A phenylalanine at the start of a helix marks this site on the ribonuclease P protein component from the Terrabacteria group. It belongs to a hydrophobic patch bordered by a lysine and several aspartates.

Target: MRRVVKREHRILKNEQFQNIIKNGKLTKTPLCYGYFAPNELETLRVGVAVSKKIGNAVTRNKIKRQIKAIVRPYIKTHTGDFIIVAKKEINNSSFGDLVDAIAKIFDSNGD

Starting nanobody: DVQLVESGGGLVQPGGSLRLSCAASESIAGIKMLAWYRQGPGEQRELVAVIFKFGSTIYADSVKGRFTISRDNAKNMVYLLMSNLRPEDTAVYYCNRYRKEPWGQGTQVTVSS

Predicted structure:
């Protein structure tokens, strides 16, 4: 079964975002928050939120790209809707720290 | 516990290539995440690459495009193919299950300018 990470979350985010944050399961990590809600699809959908407070557009886009790259392997093993919200601490994190944080979010839900 | 033994390190010139091997004492087919780490002189051990159960891979930015992690479940082997090596890649390299102890002895890679 193939699963796809969808980038359209920005355009449709307001209602989907709010519903997942209000009703989803929160996983806290040192670098990001993970919100999870099951969906009726056999797919993984991941939204990534990086606040303007974290950095300029170049920095925020780099962080989004890093998170999406680390998330991609989970397409094969997980389903559901996840929102990953970066914390400011992500700016000083190692690759290993970010992999740890993402693994914690996905070990808790969706498999 | 699965024992993982690293080999294939050595001295190589900048720009060169080297393939590291990691032999497991028992089946790796069910292991969700296998990883290569490295530790340079006086530095903390750092994550280099991860390979997931079904073959997906992720890499630290410092090695992306130059290093390739792979796994051979039939042979219980994990590999790290390193190309376009730089002096900064000089380190002891370790193979392990992601976030697991104990560590093996590692294999030394030295990139001499």
């Amino acid at each position: 079964m193939r699963r796809v990470v969808k980038r359209e979350h920005r355009i449709l985010k307001n209602e989907q975002f709010q519903n997942i944050i209000k009703n989803g399961k929160l996983t806290k990590t040192p670098l990001c928050y993970g919100y999870f809600a099951p969906n009726e699809l056999e797919t993984l959908r991941v939204g990534v939120a990086v606040s303007k407070k974290i950095g300029n557009a170049v920095t925020r886009n780099k962080i989004k790209r890093q998170i999406k790259a680390i998330v991609r392997p989970y397409i094969k093993t997980h389903t559901g809707d996840f929102i990953i919200v970066a914390k400011k601490e992500i700016n000083n994190s190692s690759f290993g720290d970010l992999v740890d944080a993402i693994a914690k979010i996905f070990d808790s839900n969706g498999d | 516990d699965v024992q993982l033994v690293e080999s294939g390190g050595g001295l190589v010139q900048p720009g060169g290539s080297l393939r590291l091997s990691c032999a497991a004492s028992e089946s790796i087919a069910g292991i969700k995440m296998l990883a290569w780490y490295r530790q340079g002189p006086g530095e903390q051990r750092e994550l280099v690459a991860v390979i997931f159960k079904f073959g997906s891979t992720i890499y630290a930015d410092s090695v992306k495009g130059r290093f390739t992690i792979s796994r051979d479940n039939a042979k219980n082997m994990v590999y790290l193919l390193m190309s376009n090596l730089r002096p900064e890649d000089t380190a002891v390299y370790y193979c392990n299950r992601y976030r697991k102890e104990p560590w093996g002895q590692g294999t030394q890679v030295t990139v001499s300018s």

All structures and binding effects here come from prediction, with no laboratory test behind them. Residues are numbered sequentially along each chain, without an antibody scheme.

Initially, the binder's CDR2 lies along the target helix bearing I70, P73, Y74, K76 and T77. Its framework residues L47 and A60 meet target F95, and its CDR3 reaches target D100. Each step changes the current lead, at first the starting nanobody, and only improvements carry forward.

Q: After M33L+S56G, does predicted binding go down?

A: Yes, steeply. Binder M33 in CDR1 only grazes target Y74 and V99, while S56 in CDR2 rests on target P73. The variant cannot be placed reliably. Glycine may loosen the loop, but the two effects cannot be separated.

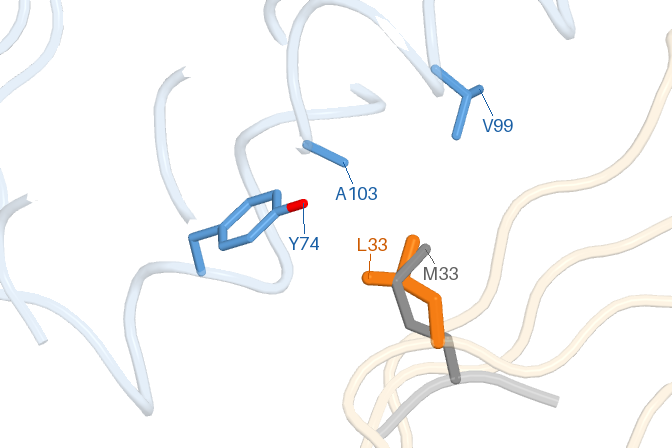
M33L near target Y74, V99 and A103, with the old side chain gray, the new one orange and target residues blue. Only one of the repeated predictions is pictured each time, with dashes for its possible hydrogen bonds; the discussion ignores those that don't recur across predictions.

Q: Would I58G strengthen the binder's modelled grip?

A: No, the predicted grip weakens greatly. Binder I58 in CDR2 nestles among target I70, P73, F95 and V99. Glycine has no side chain to fill this hydrophobic space, which probably explains why no dependable pose remains.

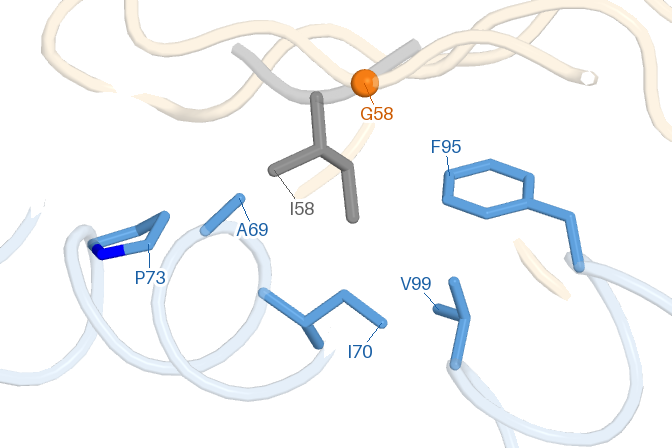
I58G beside target I70, P73, F95 and V99.

Q: How would F52E change engagement with the target?

A: It weakens predicted engagement severely, leaving the binder's placement uncertain. Binder F52 in CDR2 lies against the rings of target P73 and Y74, where burying a charged glutamate is likely costly.

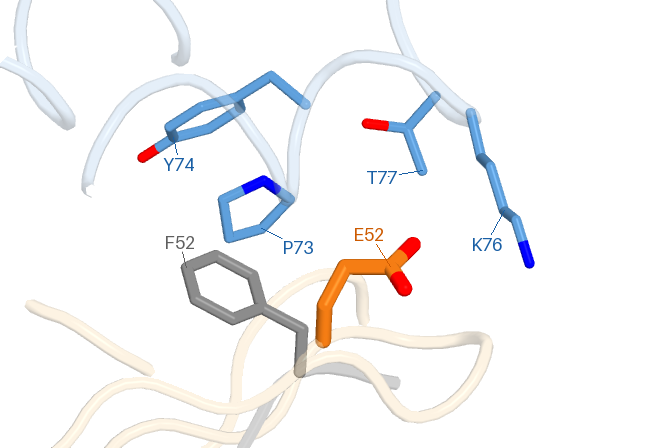
F52E beside target P73 and Y74.

Q: Tell me plainly, does Y59M+R99Y help or harm predicted binding?

A: It harms it badly, and no convincing complex is predicted. Binder Y59 in CDR2 merely brushes target F95, whereas R99 in CDR3 forms a salt bridge with target D100. Tyrosine cannot supply that charge, though either change could be responsible.

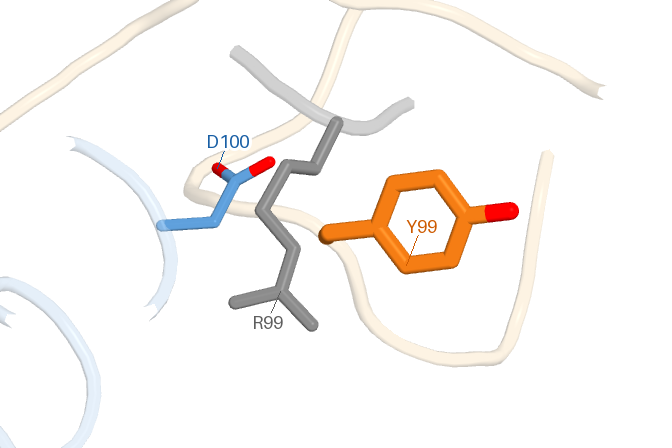
R99Y beside target D100.

Q: Should I expect S56D to boost binding?

A: Yes, a boost is predicted. Like serine, aspartate rests on target P73, but it also contacts target K76 and forms a salt bridge with it. That added charge pairing plausibly explains the gain. This design becomes the current lead.

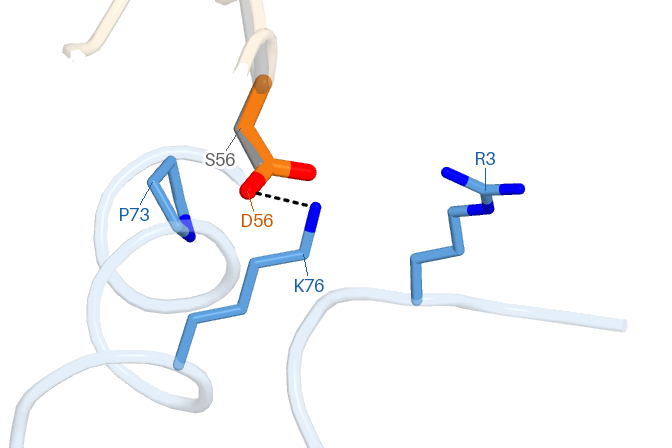
S56D beside target P73 and K76.

Q: Does F52N+Y59F confer improved recognition in the model?

A: No, predicted recognition worsens sharply, without a trustworthy pose. Asparagine removes the binder's ring from target P73 and Y74, while Y59F removes only a hydroxyl near target F95. Given F52E, the lost ring is the likelier cause.

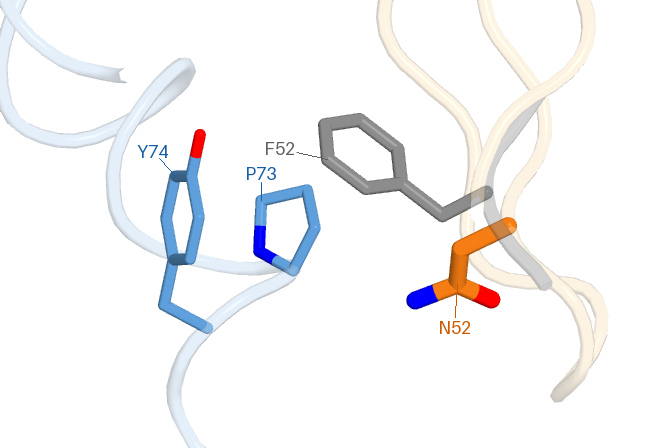
F52N beside target P73 and Y74.

Q: Does computed binding fall after F52I+D56Y?

A: Yes, it falls a long way, and the prediction settles on no reliable arrangement. Tyrosine gives up the salt bridge to target K76, and isoleucine offers no flat face to target P73 and Y74. Both losses may contribute.

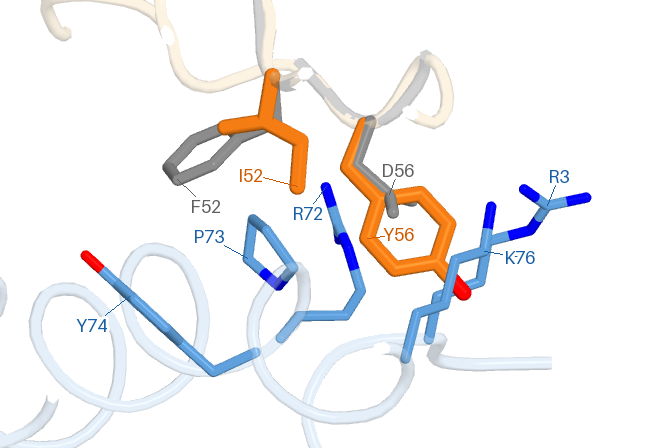
F52I+D56Y laid onto the earlier design's pose, near target P73, Y74 and K76.

Q: Would I58M+R99H tighten the predicted hold on the target?

A: No, the modelled hold is much weaker. Methionine keeps target I70, P73 and F95 but misses V99, and histidine trades the salt bridge with target D100 for a backbone hydrogen bond. The binder shifts: its K32 reaches target H78 and D111, while its L47 and A60 leave target F95. The new contacts apparently cannot repay those lost.

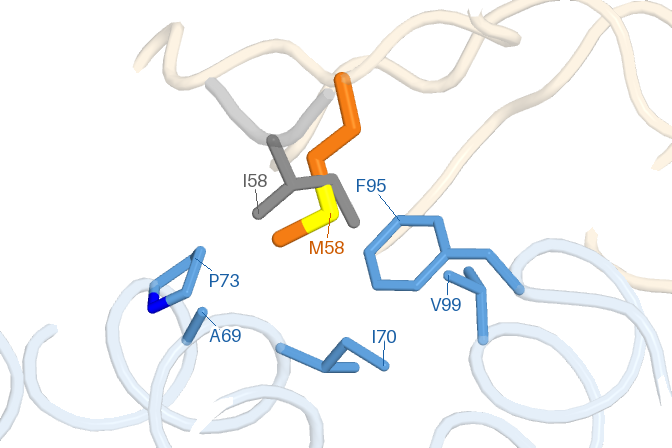
I58M beside target I70, P73, F95 and V99.

Q: How would F52Y+D56E alter engagement?

A: It weakens predicted engagement. Tyrosine still lies on target P73 and Y74. Glutamate keeps the salt bridge to target K76 but no longer packs against it, and binder D61 loses a hydrogen bond to target Q66. These small differences do not single out either change.

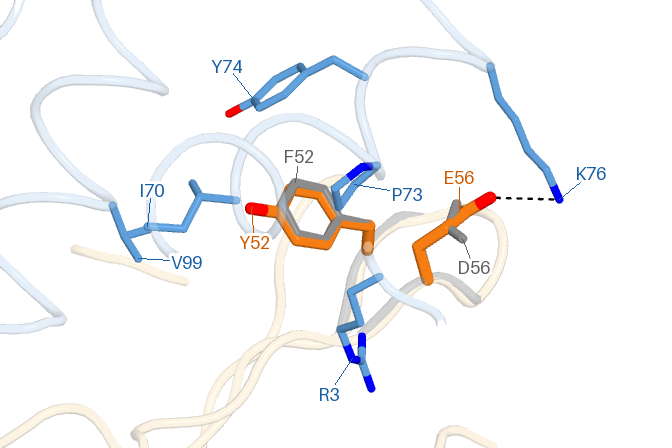
F52Y+D56E near target P73, Y74 and K76.

Q: Plainly, does D56N+Y59K help or harm modelled binding?

A: It does great harm in the prediction. Neutral asparagine reduces the salt bridge with target K76 to a hydrogen bond, while lysine, like tyrosine, hardly meets target F95. Binder Y98 also loses its hydrogen bond to the target G96 backbone and its packing against D100. The missing negative charge is a plausible, unproven cause.

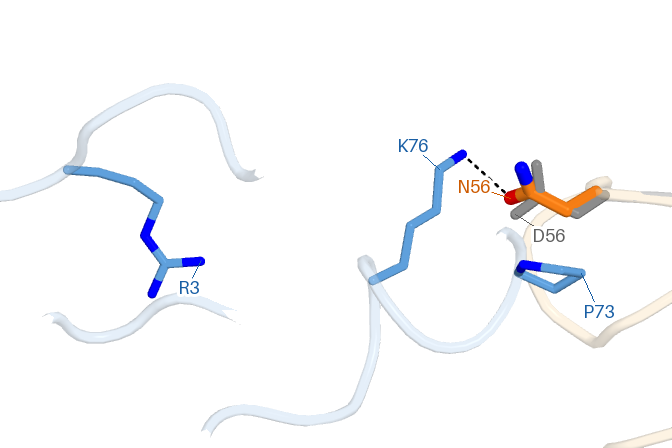
D56N beside target P73 and K76.

Q: Should I expect stronger binding from M33R+F54L?

A: Yes, a gain is predicted. Where methionine scarcely reached the target, arginine makes a hydrogen bond to target Y74 and a salt bridge with D107. In CDR2, leucine leans on target K76, whereas phenylalanine leaned on T77. Hydrogen bonds from binder D61 to target Q66 and binder Y98 to target G96 disappear. The new charge pair may outweigh them, but this step does not isolate it. Both changes enter the current lead.

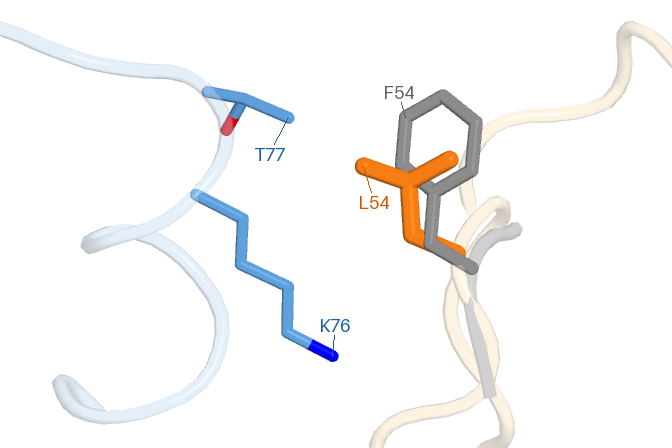
F54L beside target K76 and T77.

Q: Does R33K+V50I improve predicted recognition?

A: No, computed recognition worsens. Lysine retains the bonds to target Y74 and D107 and adds packing against Y74. Binder position 50 in CDR2 only skims target V99 with either side chain. The contacts do not explain the decline.

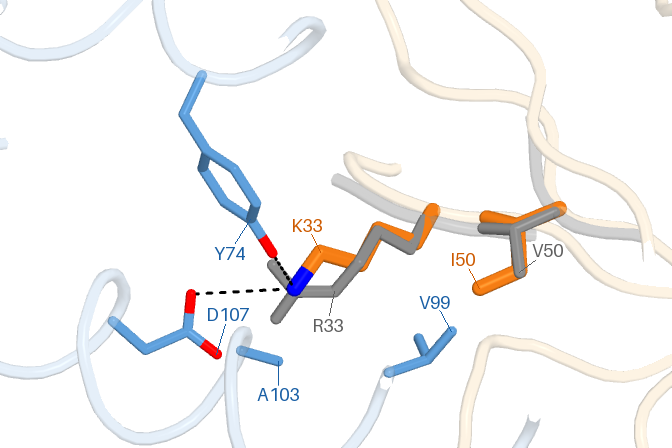
R33K+V50I near target Y74, V99 and D107.

Q: With R33H, does predicted binding drop?

A: Yes, a large drop is predicted. Histidine keeps the hydrogen bond to target Y74 but loses the salt bridge with D107, probably because it is shorter and mostly neutral. Binder Y98 gains contact with target A103 but loses a hydrogen bond to D100, and binder I58 slips off target V99.

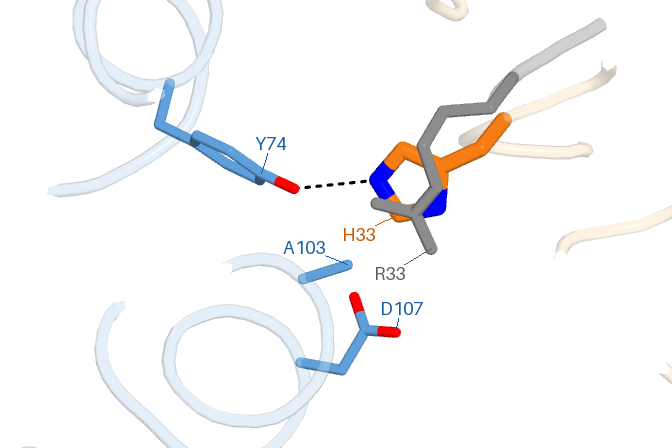
R33H beside target Y74, A103 and D107.

Q: Would Y59H strengthen the computed grip?

A: No, predicted binding stays roughly where it was. Either ring only brushes target F95, so little seems at stake. The current lead keeps Y59.

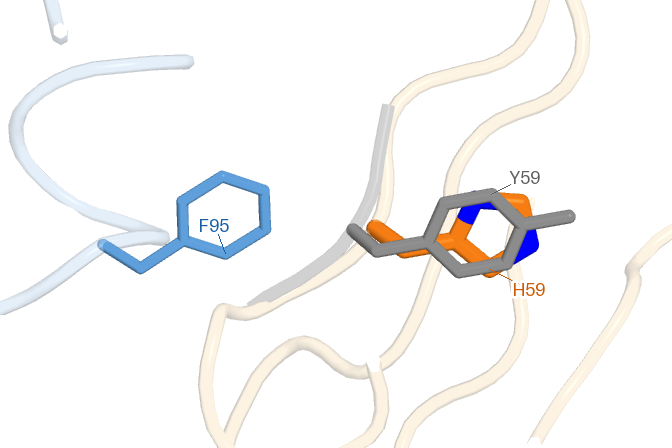
Y59H beside target F95.

Q: How would Y98N+R99Q change the binder's engagement?

A: It strengthens predicted engagement. Binder Y98 lies against target V99 and D100 and hydrogen-bonds to D100, whereas asparagine makes only glancing contact. Glutamine replaces arginine's salt bridge with hydrogen bonds to target D97, D100 and the G96 backbone. Elsewhere, binder R33 settles against target A103, binder I58 leaves target V99, and binder A60 leaves target F95. Smaller amides may fit this polar edge better, though the credit belongs to the pair. Both join the current lead.

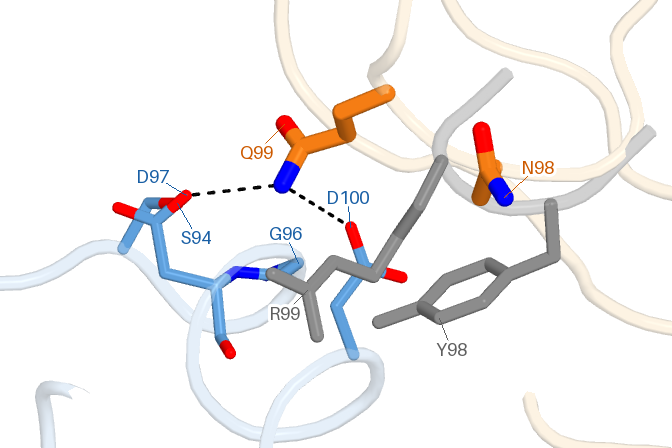
Y98N+R99Q near target G96, D97 and D100, with the old binder laid onto the new pose.

Q: In plain terms, does K32R+R33Q help or harm?

A: It harms predicted binding. In CDR1, R32 keeps lysine's salt bridge to target D107 and adds one to D111, and binder N98 gains a hydrogen bond to target D100. Q33 hydrogen-bonds to target Y74 but gives up arginine's contacts with A103 and D107. A neighboring salt bridge seems a poor substitute for these.

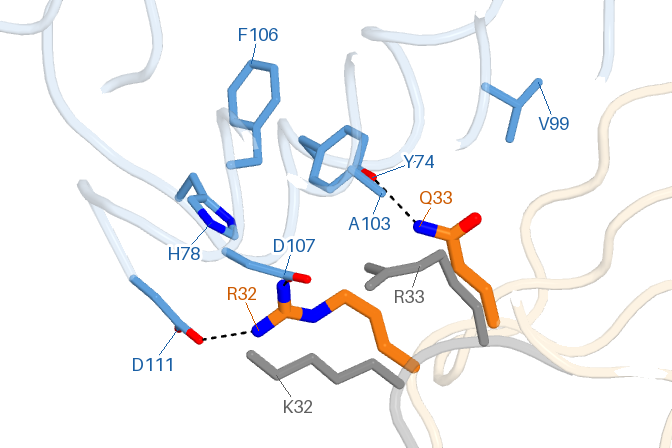
K32R+R33Q near target Y74, A103, D107 and D111.

Q: Is L54I+D56E expected to boost binding?

A: No, expect essentially no change. Isoleucine covers target K76 and T77 as leucine does. Glutamate loses packing against target K76 but keeps the salt bridge and the P73 contact, suggesting that either acid can serve here. The current lead stands.

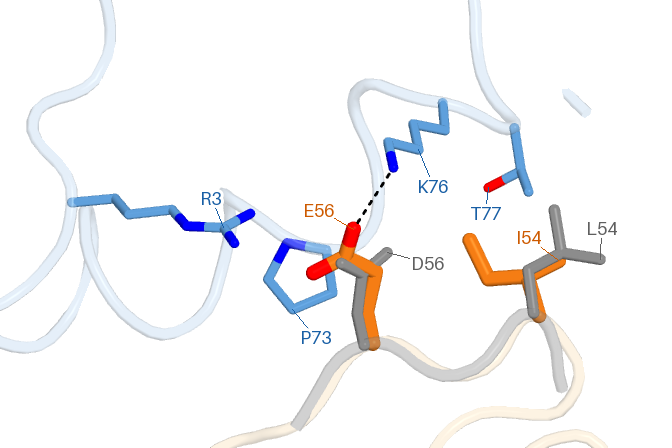
L54I+D56E near target P73, K76 and T77.

Q: Does R33V+I58V confer better modelled recognition?

A: No, predicted recognition is far poorer, and no credible pose emerges. Valine at binder position 33 cannot pair with target D107, and at 58 it offers less bulk to target I70, P73 and F95. Two anchors may be weakened at once.

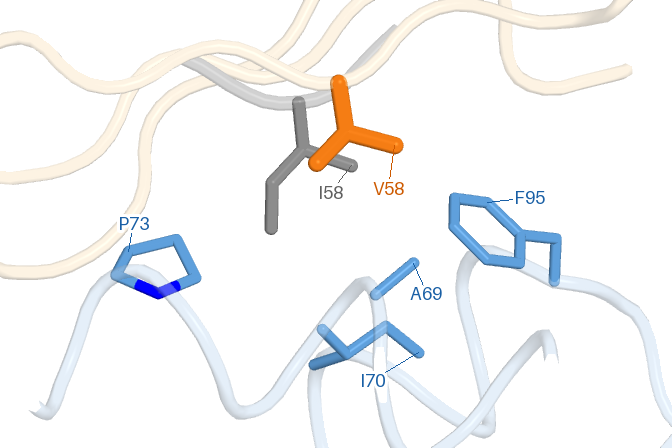
I58V beside target I70, P73 and F95.

Q: After R33V alone, does predicted binding go down?

A: Yes, the predicted loss is large. Valine touches target Y74 instead of A103 and D107. Binder K32 gains contact with target H78 and D111, and binder Y37 hydrogen-bonds to target D100, but binder I58 leaves target P73. R33V thus suffices for heavy damage, although a pose survives, hinting that I58V added to the previous disruption.

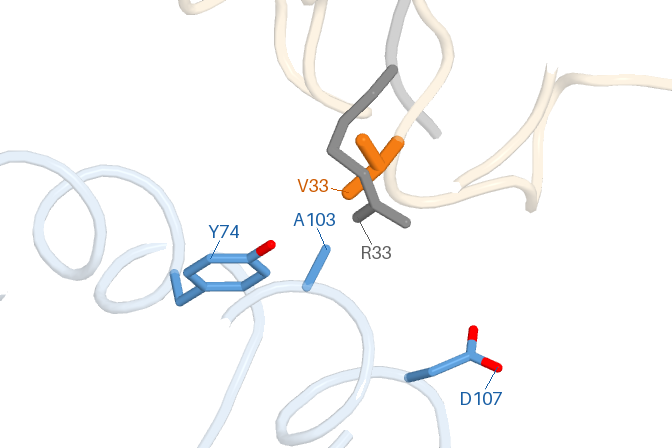
R33V beside target Y74, A103 and D107.

The best design overall carries M33R+F54L+S56D+Y98N+R99Q. It is predicted to bind far better than the starting nanobody, with a confidently modelled interface.

Final nanobody: DVQLVESGGGLVQPGGSLRLSCAASESIAGIKRLAWYRQGPGEQRELVAVIFKLGDTIYADSVKGRFTISRDNAKNMVYLLMSNLRPEDTAVYYCNRNQKEPWGQGTQVTVSS

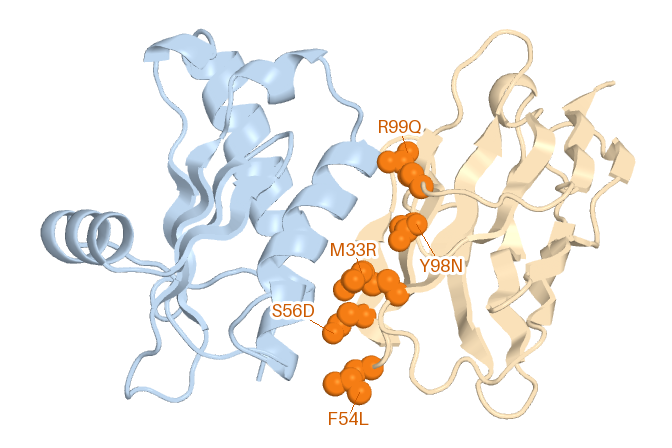
The whole final complex, with the target pale blue, the binder pale orange and side chains that differ from the start as orange spheres.

For this target, the predictions favor a closely fitted hydrophobic center. Binder I58 sits against target I70, P73 and F95, binder F52 lays an aromatic ring on target P73 and Y74, and binder L47, never varied, covers target F95, G96 and V99.

Around that center they favor complementary polar groups: an acid at binder position 56 for target K76, and arginine at 33, alongside binder K32, for target D107. Leucine or isoleucine at binder position 54 suits target K76 and T77. In CDR3, the pair N98 and Q99 is favored, with glutamine bonding to target G96, D97 and D100.

The predictions argue against removing the side chain at binder position 58, putting a charge at 52, or replacing R33 with something short or neutral. Paired changes also caution, less directly, against other replacements at 52 and 58 and against losing the acid at 56. Extra contacts toward target H78 and D111 do not appear to compensate for weakening these anchors.